Student: The target is a ubiquitin-like domain-containing protein from Clostridia: METIIVELFVPATSSTFDFQLPSTGRVCDIVNEIIRILEATQQNLQFDKELPVLCDLEHGRSLNPAAFIAQTGIHDGSRLMLI

The starting nanobody, numbered sequentially, is: EVQLVESGGGLVQAGDSLRLSCTASGRTISNDFIAWFRQAPGKEREFVSVIMVSSGRSDYADSVRGRFSISADSAKNTVYLQMNSLKPEDTAVYYCAVIENFGISGYGGRLDADHWGQGTQVTVSS

In silico complex, binder last:
């Protein structure tokens, strides 16, 4: 599986992380995997009942959860935010 | 190009509330991510809160969660920060900014001085 590396700002932690994401698949599945990793690695971090929104900081927009990541313009070095 | 002006700061007692405003001009901010940062004397500027203006979806630094609330009024091209249960450690100059691809200081990037205004001073006495 080809992957991309992105910078992910997570406001709940006031921190930015480097994440290795798959270059295929739907945004919603990628977000669920990001959440799983963050909850497993960050103390006292739990997301609320709604799925967080993945945002593209370069283009000032949120990503559609149903879209395929290949259709989003996200690439190596993209700066994203999980809100 | 958008210009942001902060206002609403002041001197208050611990436990008090203040409401800060961030008013934009030059263009509408309805499709922007607006954040508040603060800088205490001798410290690095730190993240406080962010809002996606189009939806009202927001998030907070852990140190202010539950006490601060961010909101937007797109008709007034303004973002607000309601600060409740203020503590002396909240004393800082507060800045608002559009989050964009230049990065956020302390989060793997550097501050871009062209995106910061004069800020508004909040002083919380004990």
């Amino acid at each position: 599986m080809e992957t991309i590396i992105v910078e992910l700002f997570v406001p709940a932690t006031s921190s930015t992380f480097d994440f290795q994401l798959p270059s295929t698949g739907r945004v919603c599945d990628i977000v669920n995997e990001i959440i799983r990793i963050l909850e497993a690695t960050q103390q006292n971090l739990q997301f609320d009942k709604e799925l967080p929104v993945l945002c593209d900081l370069e283009h000032g927009r949120s990503l559609n959860p149903a879209a395929f990541i290949a259709q989003t313009g996200i690439h190596d070095g993209s700066r994203l935010m999980l809100i | 190009e958008v210009q942001l002006v902060e206002s609403g700061g002041g001197l208050v007692q611990a436990g008090d509330s203040l409401r800060l405003s961030c008013t934009a001009s030059g263009r509408t901010i309805s499709n922007d991510f607006i954040a508040w940062f603060r800088q205490a004397p001798g410290k690095e500027r730190e993240f406080v809160s962010v809002i996606m203006v189009s939806s009202g979806r927001s998030d907070y630094a852990d140190s202010v969660r539950g006490r601060f609330s961010i909101s937007a009024d797109s008709a007034k091209n303004t973002v607000y920060l309601q600060m409740n249960s203020l503590k002396p450690e909240d004393t800082a100059v507060y800045y608002c900014a559009v989050i964009e691809n230049f990065g956020i200081s302390g989060y793997g990037g550097r501050l871009d001085a062209d995106h910061w205004g004069q800020g508004t001073q909040v002083t919380v006495s004990s």

Tutor: All structures and outcomes here are computed predictions, with no experiment to confirm them.

Student: What does I to F at position 99 do?

Tutor: The modelled interaction gets far weaker. The binder's I99, in CDR3, rests against target L57, while F99 yields no reliable pose. An aromatic ring may be too bulky here. The starting design remains the baseline.

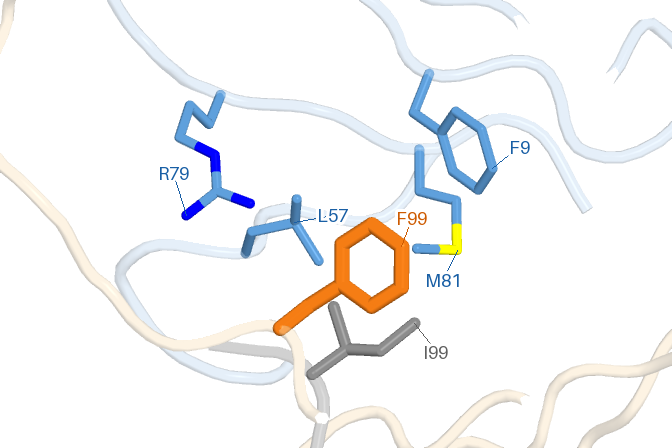
I to F at position 99 near target F9, L57, R79 and M81, with the old side chain gray, the new orange and the target blue. Here and below, any dashes link polar atoms that lie close in one sampled model; the text counts only contacts that most of the models share.

Student: And N to T at position 31, F to N at 33 and S to V at 58?

Tutor: This candidate ranks far lower, cannot be placed confidently and is dropped. Binder N31 and S58 only graze the target, but F33 in CDR1 covers target C55, G60 and M81. Losing that hydrophobic cover is a plausible cause, though not an isolated one.

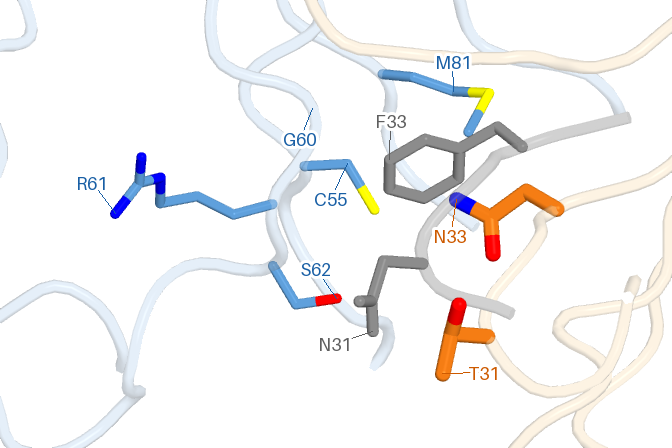
Substitutions at positions 31 and 33 near target C55, G60 and M81.

Student: What about G to S at position 103?

Tutor: It ranks about level, so the baseline stays. Either residue merely brushes target R79.

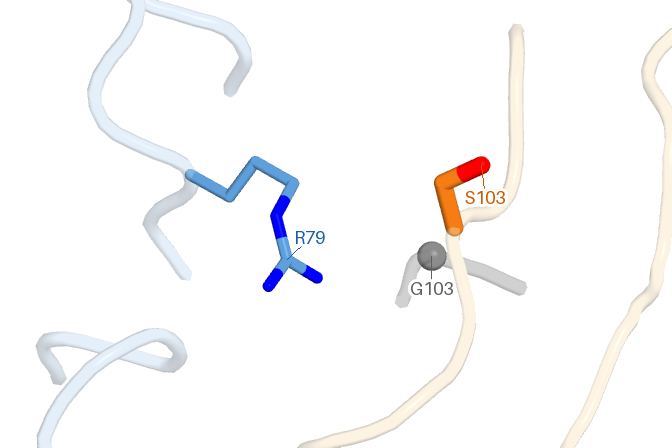
G to S at position 103 beside target R79.

Student: How about F to I at position 102 with R to G at 110?

Tutor: The pair outperforms in silico and becomes the baseline. In CDR3, position 102 loses its backbone hydrogen bond to target R79, position 110 has no lasting contact either way, and binder E100 now meets target G60. These contacts do not clearly explain the gain.

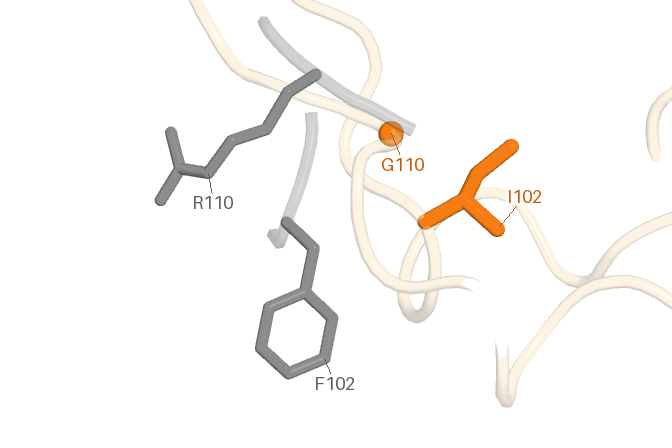
Substitutions at positions 102 and 110, with the old binder overlaid on the new pose and no target residue close enough to draw.

Student: What comes of S to G at position 54 and E to R at 100?

Tutor: The modelled interaction is essentially unchanged, and neither is kept. Position 54 stays clear of the target. Binder E100 lies against target G60, whereas R100 skims target L57 through G60, suggesting that charge matters little here.

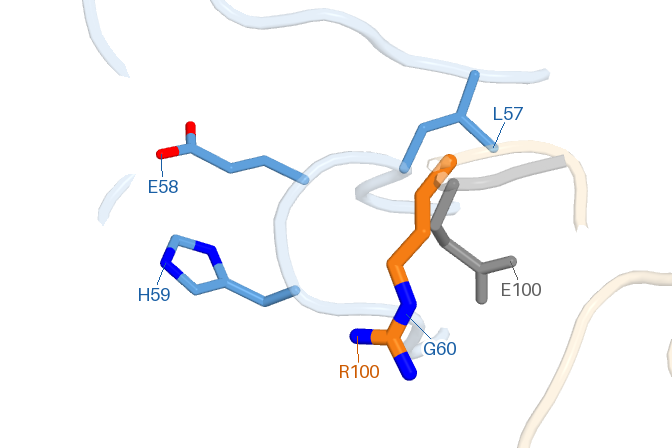
E to R at position 100 near target L57, E58, H59 and G60.

Student: And I to V at position 99?

Tutor: It is predicted to destabilize the complex greatly and is set aside. In this baseline, I99 touches target F9 and M81; the shorter V99 touches F9 and L57, and the pose shifts. Binder R57 loses its salt bridge to target E50, and binder D59 its hydrogen bond to the backbone of target A12, which may explain the drop.

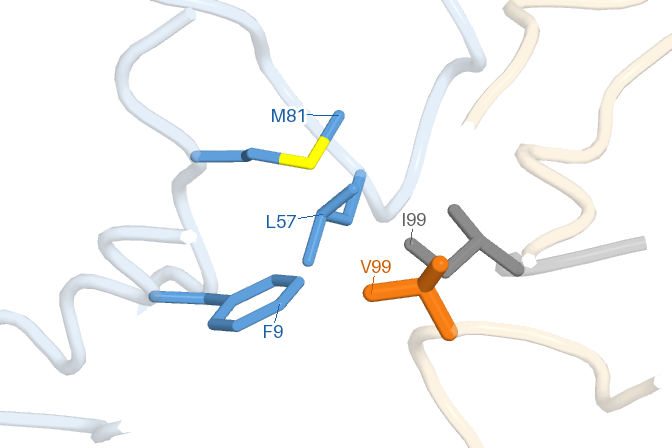
I to V at position 99 near target F9, L57 and M81.

Student: What about M to N at position 52, S to T at 58 and G to F at 103?

Tutor: The candidate is far less likely to bind, by the model, and is discarded with no dependable pose. The original residues touch the target only lightly. A polar residue near target C55 and I83, or a ring near target R79, might fit poorly, but the effects cannot be separated.

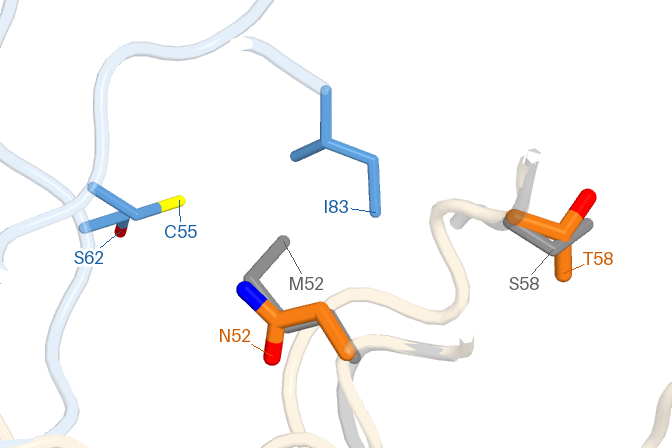
Substitutions at positions 52 and 58, overlaid on the earlier pose, near target C55, S62 and I83.

Student: Suppose we take S to A at position 58, D to R at 59 and E to K at 100?

Tutor: That underperforms badly in silico, with no credible pose, so the baseline holds. Binder D59 in CDR2 sits against target P11 and hydrogen-bonds to the backbone of target A12. A long, positive arginine probably cannot replace it, though the other substitutions may contribute.

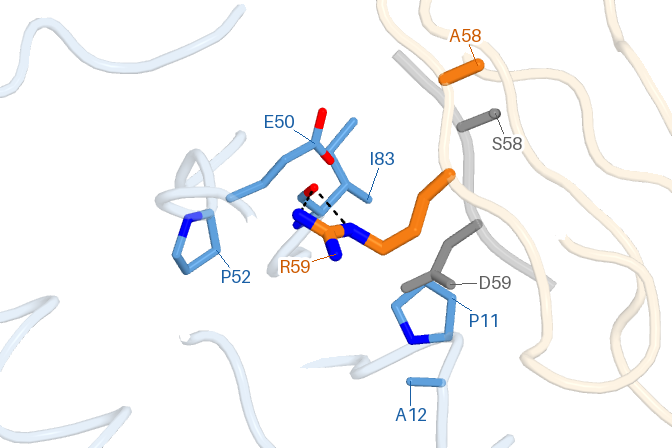
Substitutions at positions 58 and 59 near target P11, A12 and I83.

Student: And G to T at position 108?

Tutor: The ranking hardly moves, and G stays. Neither residue holds a contact with the target, and binder E100 leaves target G60 at no apparent cost.

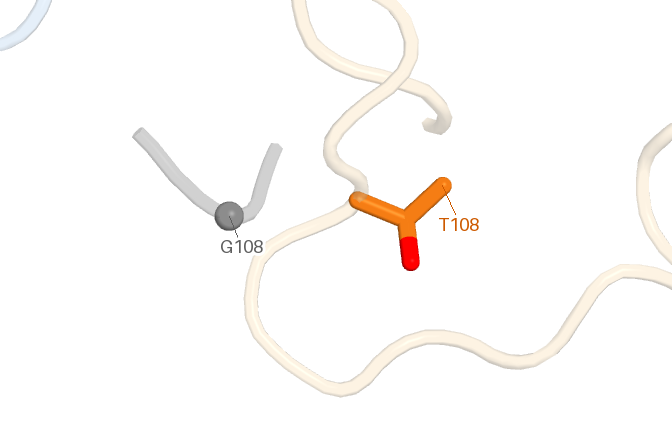
G to T at position 108, with the old binder overlaid on the new pose and no target residue close enough to draw.

Student: How do F to V at position 33, R to V at 57 and D to I at 59 fare?

Tutor: The modelled interaction gets much weaker, the placement is uncertain, and none is kept. Binder R57 pairs with target E50 and hydrogen-bonds to the backbone of target L51 and I83. Hydrocarbon side chains cannot supply those bonds or that of binder D59, and shrinking binder F33 may add to the loss.

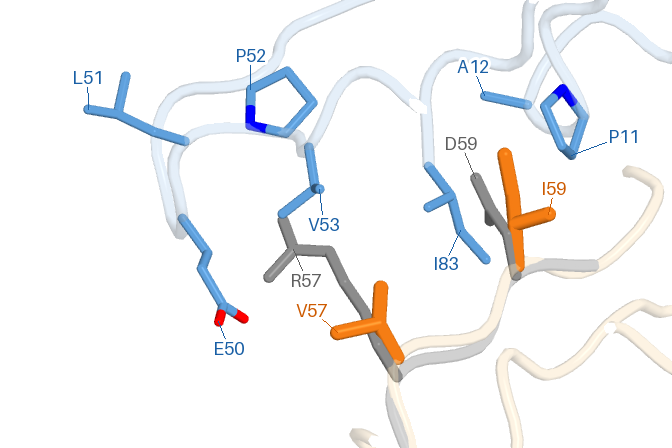
Substitutions at positions 57 and 59, overlaid on the earlier pose, near target A12, E50, L51 and I83.

Student: What about F to I at position 33, S to G at 54 and I to S at 104?

Tutor: Together they are predicted to stabilize the complex, and all enter the baseline. Binder I33 keeps hydrophobic contact with target C55 and M81, while G54 stays off the target. Position 104 leaves target F9, hydrogen-bonds to target E7 and leans on target R79, charged neighbours that plausibly suit serine. Binder I102 also gains a backbone bond to target R79. No single substitution can take the credit.

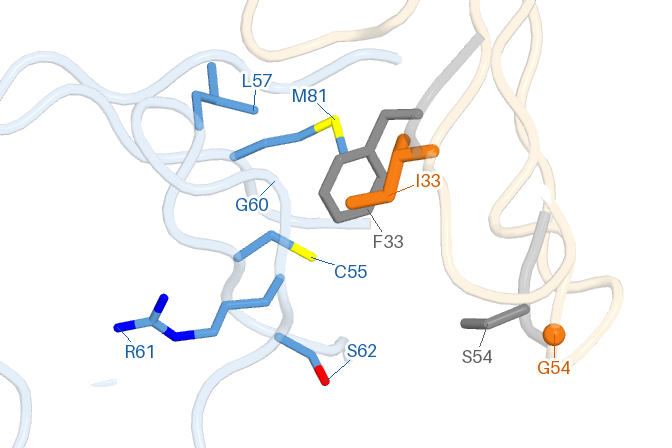
Substitutions at positions 33 and 54, with target C55, G60, R61 and M81.

Student: And E to Y at position 100?

Tutor: It ranks far lower and is rejected. Binder E100 rests on target G60, but tyrosine gives no trustworthy pose. Since flexible arginine is tolerated, the rigid ring may be the problem.

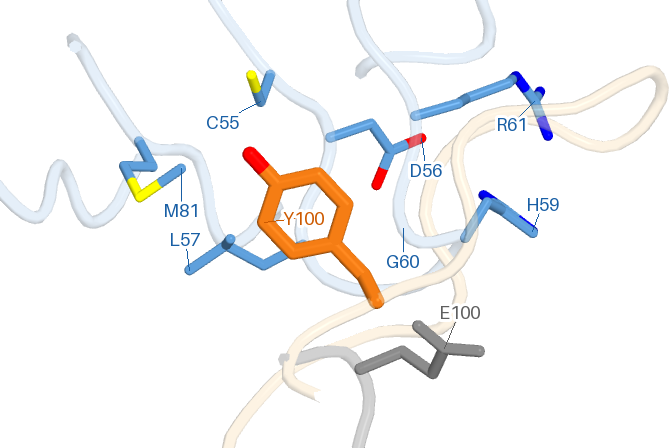
E to Y at position 100, overlaid on the earlier pose, near target L57, H59 and G60.

Student: What does I to V at position 99 do on this baseline?

Tutor: Here it outperforms in silico and is carried forward. Both residues touch target L57, but now binder I33 also reaches target G60 and R61, and binder Y107 meets target L57. Given the earlier steep drop, the smaller side chain's value seems to depend on its neighbours.

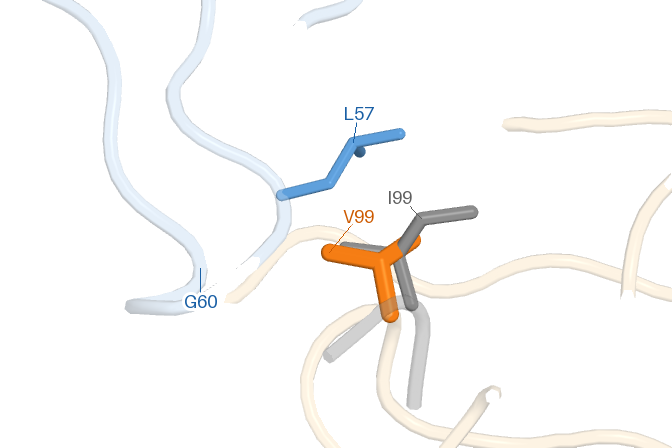
I to V at position 99 near target L57 and G60.

Student: How about V to L at position 99 with E to P at 100?

Tutor: By the model, binding becomes far less likely, so the baseline stands. Binder V99 touches target L57 and E100 skims the same loop, while the candidate has no convincing pose. Leucine's different branching or proline's constrained backbone could disturb CDR3.

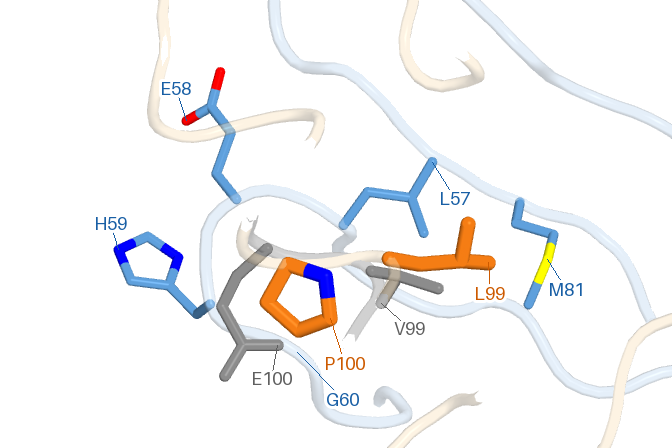
Substitutions at positions 99 and 100 near target L57, G60 and M81.

Student: And E to R at position 100 with N to G at 101?

Tutor: They perform about evenly in silico and are not adopted. Both new residues just graze target L57. Binder I102 gains target E7, F9 and T16 while binder V99 loses target L57, among other changes that may cancel out.

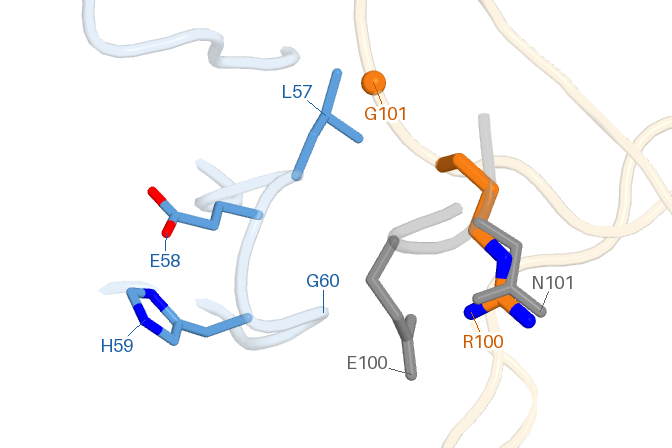
Substitutions at positions 100 and 101 near target L57, E58, H59 and G60.

Student: What about E to R at position 100, I to P at 102 and Y to S at 107?

Tutor: The modelled interaction gets weaker, and the baseline is retained. Binder P102, lacking an amide hydrogen, loses the backbone bond to target R79, and S107 gives up tyrosine's contact with target F9 and L57. These are likelier causes than R100, which appears in neutral candidates.

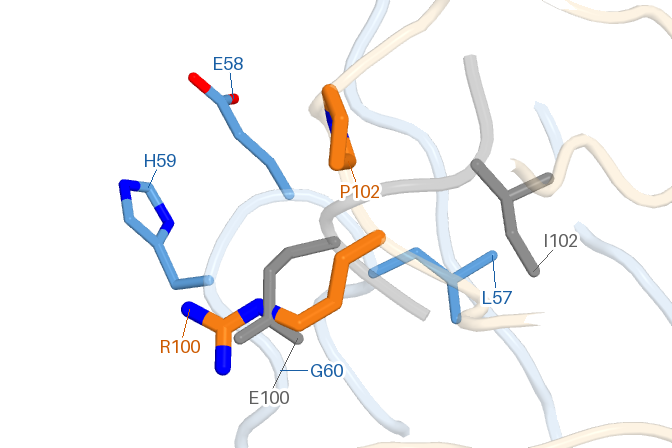
Substitutions at positions 100 and 102, with target L57, E58, H59 and G60.

Student: Which design is best overall?

Tutor: The one carrying I33, G54, V99, I102, S104 and G110, which ranks far higher than the start and has a confidently predicted interface: EVQLVESGGGLVQAGDSLRLSCTASGRTISNDIIAWFRQAPGKEREFVSVIMVGSGRSDYADSVRGRFSISADSAKNTVYLQMNSLKPEDTAVYYCAVVENIGSSGYGGGLDADHWGQGTQVTVSS

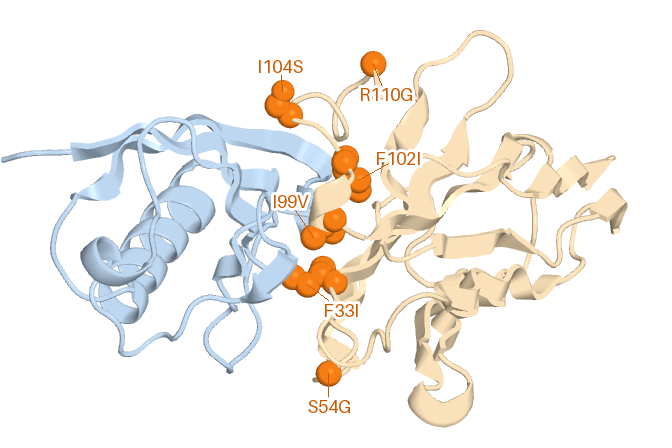
The final complex, with the target pale blue, the binder pale orange and side chains that differ from the start as orange spheres.

Student: So what does this target want from a binder?

Tutor: The predictions favor hydrophobic cover edged by polar anchors. Binder I33 and M52 cover target C55, framework F47 and CDR2 V50 meet target P11, and Y107 spans target F9 and L57. Position 99 suits a compact, branched side chain against target L57, with isoleucine or valine preferred depending on its surroundings.

For the anchors, they favor binder R57 paired with target E50, binder D59 bonded to the backbone of target A12, and the backbone of binder 102 bonded to target R79, with a small polar residue at 104 alongside.

They disfavor aromatic rings at binder positions 99 and 100. Less certainly, since these substitutions come in groups, they argue against replacing R57 or D59, asparagine at 33 or 52, proline at 100 or 102, and removing the ring at 107.